# Designing a helical minibinder for an acidic face of HicA

This site on HicA, a protein from Microbacteriaceae, posed a problem of polar recognition. Carboxylates crowd a helix and the adjoining strand, interrupted by an arginine and flanked by histidine-bearing loops, and a binder must compensate for the water it displaces from them.

Target sequence: MTDATEPLHVSQHHRTTLEHIERHPTTHNLEWNDVIGLLDEIADVREEHDGKFVVKLGEGRIVLTKPKHKDVDEQMVLDLRHLLHNAGYNSEKK

Starting minibinder, 79 residues: MSLRLRRALARLKRLRARYYRERRIYYIEKKLYLSGGAPGSPEYNFHEAMYDRAFARKNRAKRAYQRQLALYERLKAAQ

A model of the two together, with the target as the first chain:
């Protein structure tokens, strides 16, 4: 039985968030709180004095800004998808 | 409950307590950092250092807790 590389301890709620990030067409209903909750579980998330969030996951690094509304915009979903894919989260089916 | 599972649970509880304690400290230091002085000032630099330390400690405690949780769940499933 050959296992795909998966991060440990992704809760069911956060797995749902992962699926939303991967979904095509790109979702417009992904909430910032769910994104930050997922990232806080699987990555190192640091809020900076200027309001930016520096996220380090595996070898990847991204800087996010909390959106004006509760939902993240399409560009952020694309950036998250790239970060997660490069860290191995979205490289396996099932 | 087996001795191995009982020991794993005891360690899990200790690591959970440590993680929650460090996380609480982290949020305090984060608040102080975010309300600190201008970037580059002595006040800002001091709070940045405390925040950095608390951030690193919280993340180490989180990873240790998560590793032990995974071990405990594997042992429990094997019972």
């Amino acid at each position: 039985m050959t296992d795909a590389t998966e991060p440990l301890h992704v809760s069911q709620h956060h797995r749902t968030t992962l699926e939303h990030i991967e979904r095509h067409p790109t979702t417009h209903n992904l909430e910032w709180n769910d994104v930050i909750g997922l990232l806080d579980e699987i990555a190192d998330v640091r809020e900076e004095h200027d309001g930016k969030f520096v996220v380090k996951l595996g070898e990847g690094r991204i800087v996010l800004t909390k959106p004006k509304h509760k939902d993240v915009d399409e560009q952020m979903v694309l950036d998250l998808r790239h970060l997660l894919h490069n860290a191995g989260y979205n490289s396996e089916k099932k | 409950m087996s001795l191995r599972l009982r020991r794993a649970l005891a360690r899990l509880k200790r690591l959970r307590a440590r993680y929650y304690r460090e996380r609480r400290i982290y949020y305090i230091e984060k608040k102080l950092y975010l309300s600190g002085g201008a970037p580059g000032s002595p006040e800002y630099n001091f709070h940045e250092a405390m925040y950095d330390r608390a951030f690193a400690r919280k993340n180490r405690a989180k990873r240790a807790y998560q590793r032990q949780l995974a071990l405990y769940e594997r042992l429990k499933a094997a019972q």

All structures and binding effects described here were computed, not measured. Each variant carried binder mutations made on the best design so far, called the template.

## 1. Phe55→Arg

Phe55, in the binder's second helix, lay against target Asp44, Val45 and Arg46. With arginine introduced, predicted affinity rose sharply, and this variant became the template. Arg55 formed a salt bridge with Asp44, replacing that of binder Arg63, while binder Glu48 paired with Arg46. These pairings probably outweighed repulsion between Arg55 and Arg46.

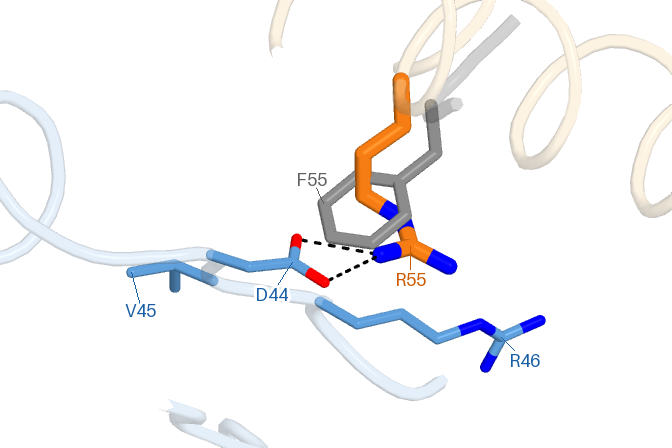
Phe55→Arg, with the old side chain gray, the new one orange and target Asp44, Val45 and Arg46 blue. Only one of the repeated predictions is pictured each time, with dashes for its possible hydrogen bonds; a bond that most other predictions lack is treated as absent in the text.

## 2. Leu34→Phe

Leu34, in the first helix, rested on target Glu47. The variant was expected to bind far more weakly than the template. No reliable binding pose emerged, so contacts could not explain the drop.

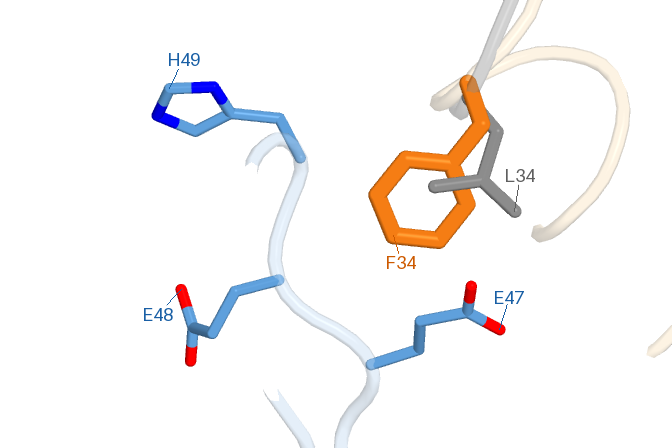
Leu34→Phe overlaid on the template's pose, near target Glu47, Glu48 and His49.

## 3. Glu48→Ile + Arg55→Met + Lys62→Gln

Binder Glu48 and Arg55 paired with target Arg46 and Asp44, while Lys62 hydrogen-bonded to the target backbone at Asp40, Glu41 and Ala43. Modelled recognition was far poorer, and the binder's placement was uncertain. Removing three charged partners was a plausible cause, though none was isolated.

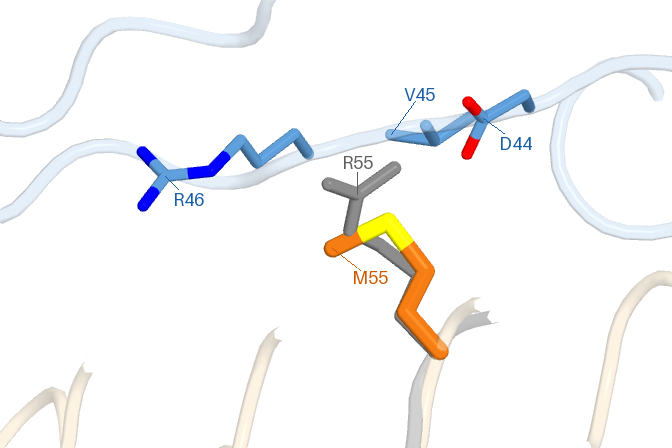
Arg55→Met overlaid on the template's pose, near target Asp44, Val45 and Arg46.

## 4. Leu34→Phe + Leu69→Tyr

Leu34 touched target Glu47, and Leu69, late in the second helix, touched target His9. With both mutations, computed affinity stayed about level, and the template was kept. Phe34 spread across target Glu47, Glu48 and His49, while Tyr69 found no lasting partner. Phenylalanine could apparently fit, casting doubt on a simple clash in variant 2.

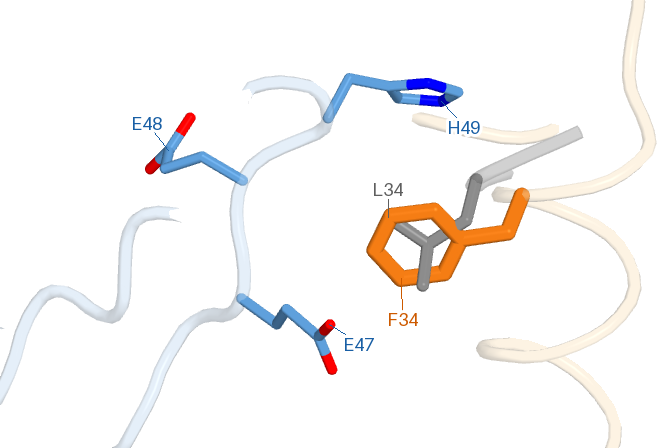
Leu34→Phe beside target Glu47, Glu48 and His49.

## 5. Lys62→Tyr

Lys62 leaned on target Glu41 and donated hydrogen bonds to the backbone around the target helix's end. With tyrosine introduced, predicted affinity fell steeply, leaving no dependable pose. A neutral ring was probably a poor substitute for a flexible cation among backbone carbonyls.

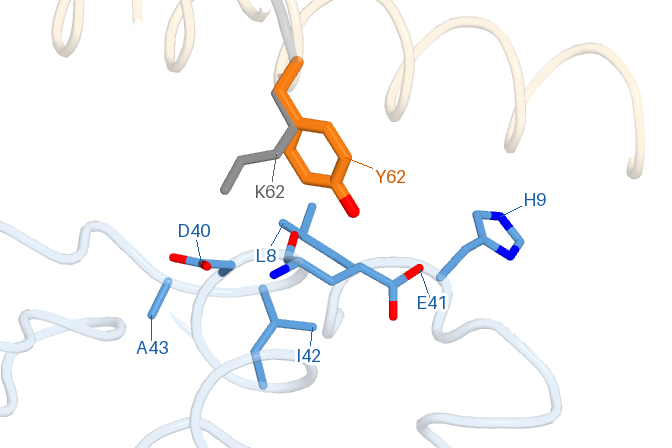
Lys62→Tyr overlaid on the template's pose, near target Asp40, Glu41 and Ala43.

## 6. Lys30→His + Leu34→Arg + Arg55→Tyr

Lys30 formed a salt bridge with target Glu47, which Leu34 also touched, and Arg55 paired with target Asp44. Much weaker binding was predicted, with no trustworthy pose. Giving up both salt bridges may have been responsible.

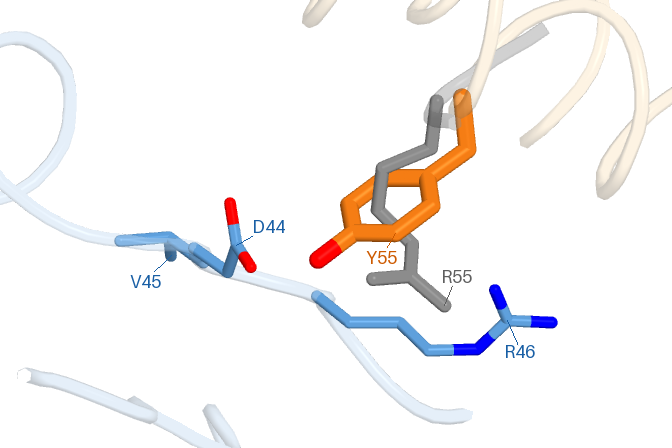
Arg55→Tyr beside target Asp44, Val45 and Arg46.

## 7. Pro39→Tyr + Asn59→Lys

Pro39, in the binder's connecting loop, touched target His49, and Asn59 hydrogen-bonded to target Asp44. Modelled recognition was much poorer, and the docking was unresolved. Either a loosened loop or a lost hydrogen bond could have contributed.

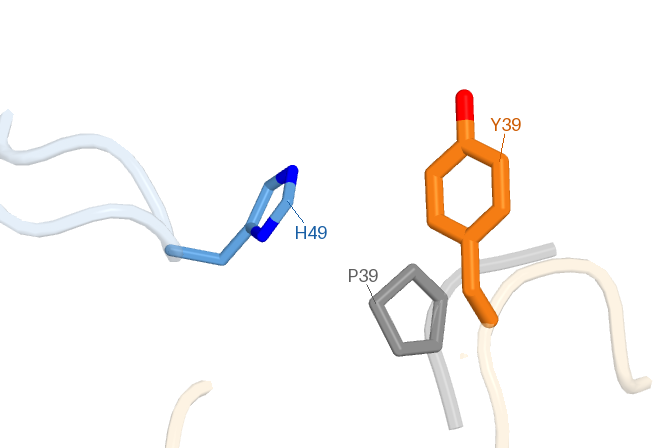
Pro39→Tyr overlaid on the template's pose, near target His49.

## 8. Leu69→Tyr

Leu69 sat against target His9. With tyrosine, computed affinity barely moved, and leucine stayed. Tyr69 kept that contact and added a hydrogen bond to His9, while binder Lys62 stopped resting on target Glu41. The new bond may merely have replaced one with water.

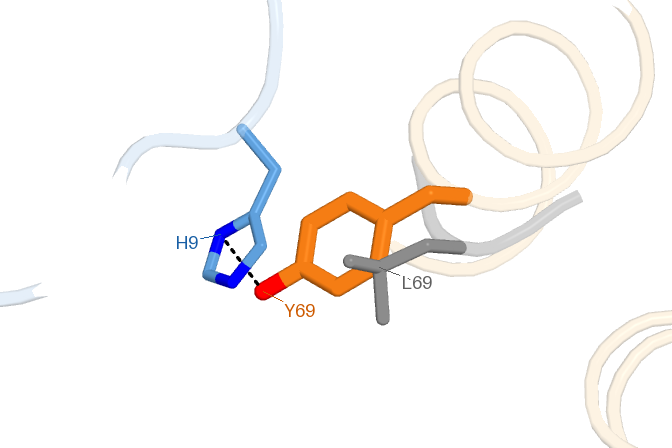
Leu69→Tyr beside target His9.

## 9. Glu48→Leu + Arg55→Phe

Binder Glu48 and Arg55 made salt bridges to target Arg46 and Asp44. With both replaced, predicted affinity fell. Leu48 only grazed Arg46, and Phe55 resumed its original strand contacts. Binder Tyr33 and Asn59 also regained contacts, but these apparently did not repay the lost charge pairs.

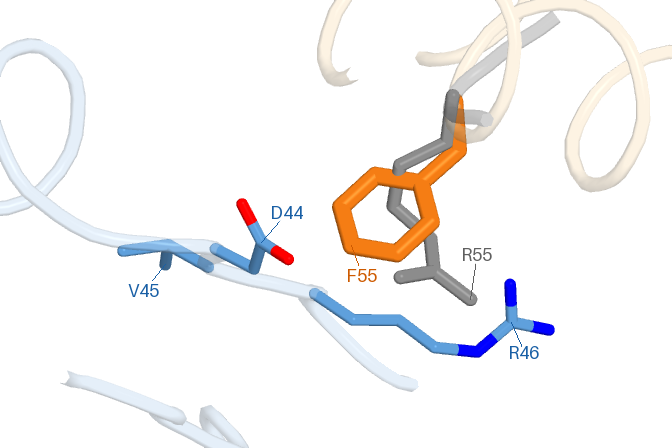
Arg55→Phe beside target Asp44, Val45 and Arg46.

## 10. Ala70→Leu

Ala70 touched target His9. The variant was expected to bind on par with the template and was not retained. Leu70 made no persistent contact, suggesting that this position contributed little.

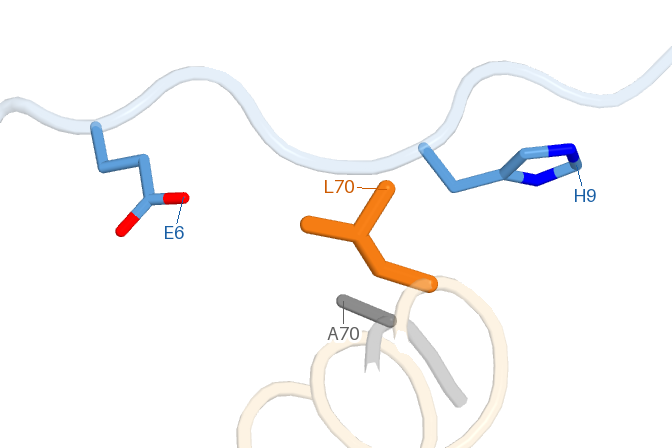
Ala70→Leu near target Glu6 and His9.

## 11. Lys62→Arg + Glu73→His

Lys62 bonded to the target backbone at Asp40, Glu41 and Ala43, while Glu73 had no stable partner. Modelled recognition was better, and both mutations entered the template. Arg62 lay on target Ile42 and Ala43, keeping the Ala43 backbone bond, and His73 just brushed target His9.

The binder also shifted, bringing its first-helix Tyr19 and Arg23 to target Glu41 and its Tyr26 to target Asp40. These added polar contacts probably explained the gain, which could not be assigned to either mutation alone.

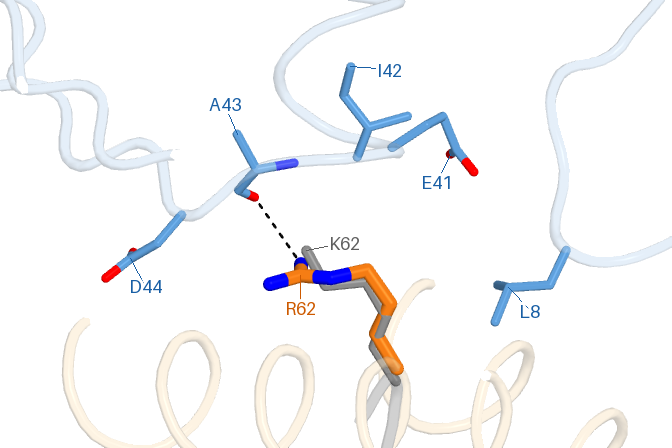
Lys62→Arg near target Glu41, Ile42 and Ala43, with the old binder overlaid on the new pose.

## 12. Arg16→Trp + Arg62→Asn

Arg16, in the first helix, had no regular contact, whereas Arg62 covered target Ile42 and Ala43. With these mutations, computed affinity fell. Trp16 reached target Thr2 and Pro7, and Asn62 bonded to the target's Glu41 backbone. The binder moved, however, and its Tyr26, Tyr27 and Lys30 lost target Asp40, probably a net cost.

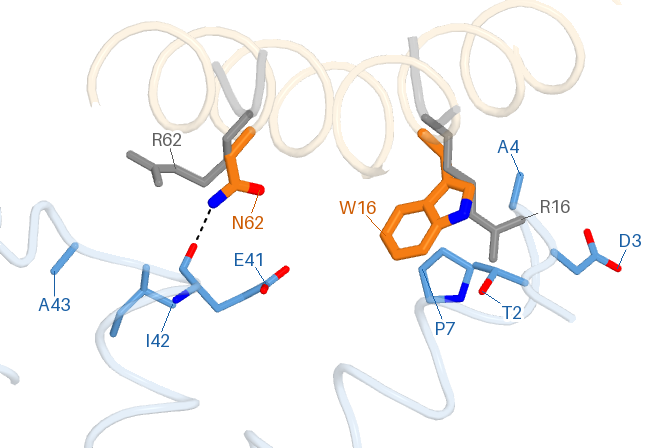
Arg62→Asn and Arg16→Trp with target Thr2, Pro7, Glu41, Ile42 and Ala43.

## 13. Leu9→Glu + Tyr51→Phe

Binder Leu9 had no consistent target contact, while Tyr51 lay on target Arg46 and bonded to the Glu47 backbone. With the pair introduced, predicted affinity dropped sharply, and no convincing pose remained. Losing the tyrosine hydroxyl may have mattered, but Glu9 could also have destabilized the binder's fold.

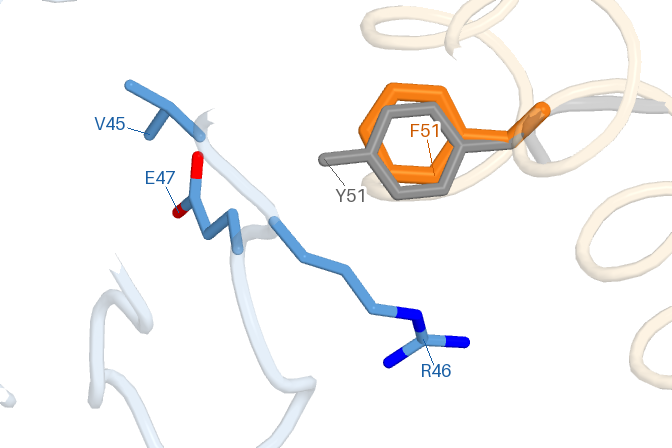
Tyr51→Phe overlaid on the template's pose, near target Val45, Arg46 and Glu47.

## 14. Tyr19→Glu + Asn59→Arg

Tyr19 hydrogen-bonded to target Glu41, and Asn59 to target Asp44. The variant was expected to bind far more weakly. Arg59 gained a salt bridge to Asp44, but Glu19 was unpartnered, and in the shifted pose binder Arg23, Tyr26 and Tyr27 lost contacts with the target helix. Repulsion between Glu19 and that acidic helix was one possible cause.

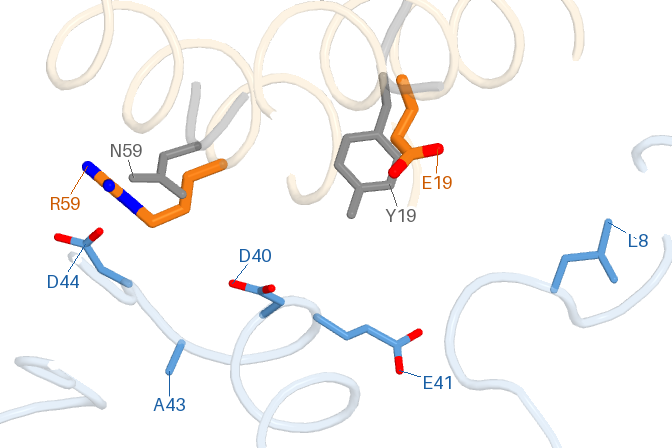
Asn59→Arg and Tyr19→Glu with target Asp40, Glu41 and Asp44.

## 15. Leu34→Tyr + Lys58→Tyr + Arg62→Tyr

Leu34 touched target Glu47, while Lys58 and Arg62 bonded to the target backbone at Asp40 and Ala43. Modelled recognition was far poorer, without a credible pose. This echoed variant 5, which also placed tyrosine at position 62, although any of the three rings could have contributed.

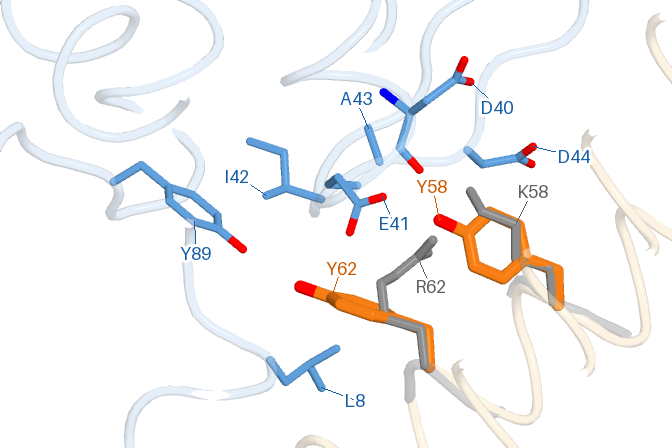
Arg62→Tyr and Lys58→Tyr overlaid on the template's pose, near target Asp40, Ile42 and Ala43.

## 16. Tyr65→Phe

Tyr65, in the second helix, had no sustained target contact. With phenylalanine, computed affinity stayed about where it was, and the template stood. Phe65 settled against target His9, apparently too small an addition to matter alone.

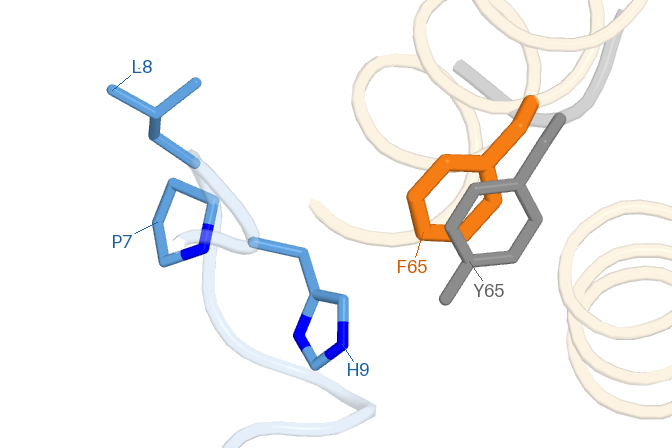
Tyr65→Phe beside target Pro7, Leu8 and His9.

## 17. Arg55→His

Arg55 paired with target Asp44 and lay along Arg46. With histidine introduced, predicted affinity fell steeply. His55 still touched Arg46 but offered Asp44 only a hydrogen bond, and binder Tyr19 and Tyr26 traded their contacts for bonds to the target backbone. A shorter, mostly neutral side chain probably could not replace the salt bridge.

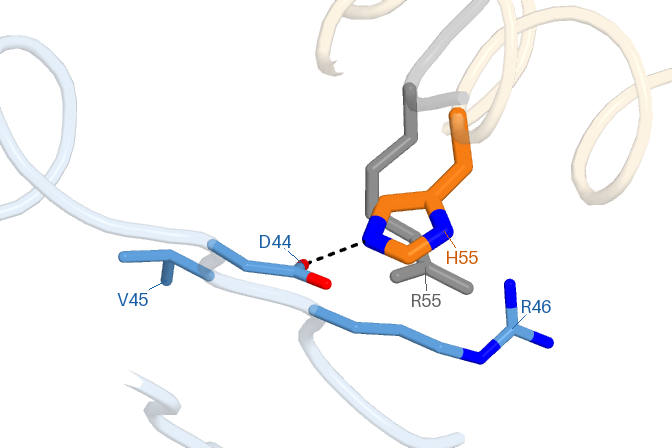
Arg55→His beside target Asp44, Val45 and Arg46.

## 18. Tyr27→Lys + Tyr65→Phe + Leu69→Tyr

Tyr27 touched target Asp40, Leu69 touched target His9, and Tyr65 lacked a steady partner. The variant was predicted to bind more strongly and became the template. Phe65 met His9, and Tyr69 covered target Pro7, Leu8 and His9. Lys27 made no lasting contact, but binder Lys58 gained a salt bridge to Asp40.

Each aromatic mutation had been neutral alone, Leu69→Tyr on an older template. The gain might therefore have reflected joint packing, the added positive charge or the changed background.

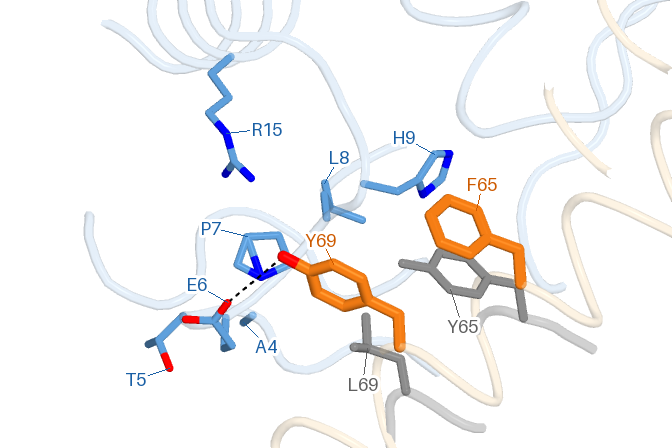
Leu69→Tyr and Tyr65→Phe beside target Pro7, Leu8 and His9.

## 19. Leu34→Phe

Leu34 still rested on target Glu47. Modelled recognition was essentially unchanged, and leucine was kept. Phe34 again spanned target Glu47, Glu48 and His49, but binder Tyr33 lost its bond to the Glu47 backbone, perhaps cancelling the benefit of wider contact.

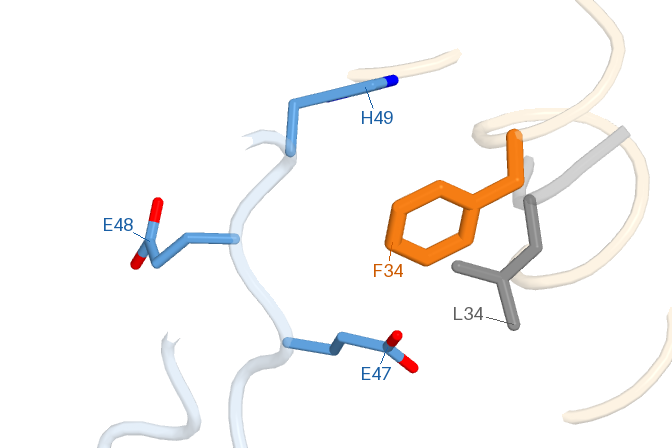
Leu34→Phe beside target Glu47, Glu48 and His49.

## What the predictions favored

Variant 18 was the best design, with far better predicted binding than the start. It carried Tyr27→Lys + Phe55→Arg + Lys62→Arg + Tyr65→Phe + Leu69→Tyr + Glu73→His.

Final sequence: MSLRLRRALARLKRLRARYYRERRIYKIEKKLYLSGGAPGSPEYNFHEAMYDRARARKNRARRAFQRQYALYHRLKAAQ

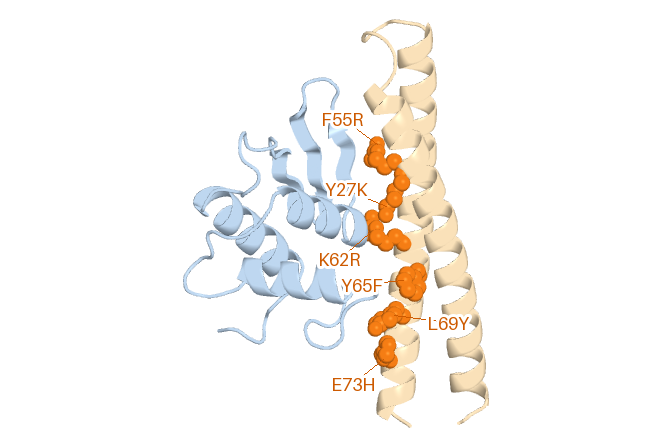
The final complex, with the target pale blue, the binder pale orange and side chains that differ from the start as orange spheres.

The predictions favored charges matched to individual partners. The clearest case was binder Arg55 against target Asp44, where phenylalanine and histidine each did far worse. Nearby, binder Glu48 and Asp52 paired with target Arg46, binder Asn59 bonded to Asp44, and binder Tyr33 and Tyr51 bonded to the strand's backbone, although none of these was mutated alone.

At the end of the target helix, the models favored a long cation at binder position 62. Binder Tyr19, Arg23, Tyr26 and Lys58 supplied hydrogen bonds and positive charge to target Asp40 and Glu41. Aromatic rings at binder positions 65 and 69 covered the target's Pro7–His9 loop, but coincided with a gain only together and alongside Lys27.

The predictions argued against neutral replacements at binder positions 55 and 62 and, less certainly, against an acid at 19 or losing the hydroxyl at 51. Extra bulk at 34 or 70 brought no predicted benefit.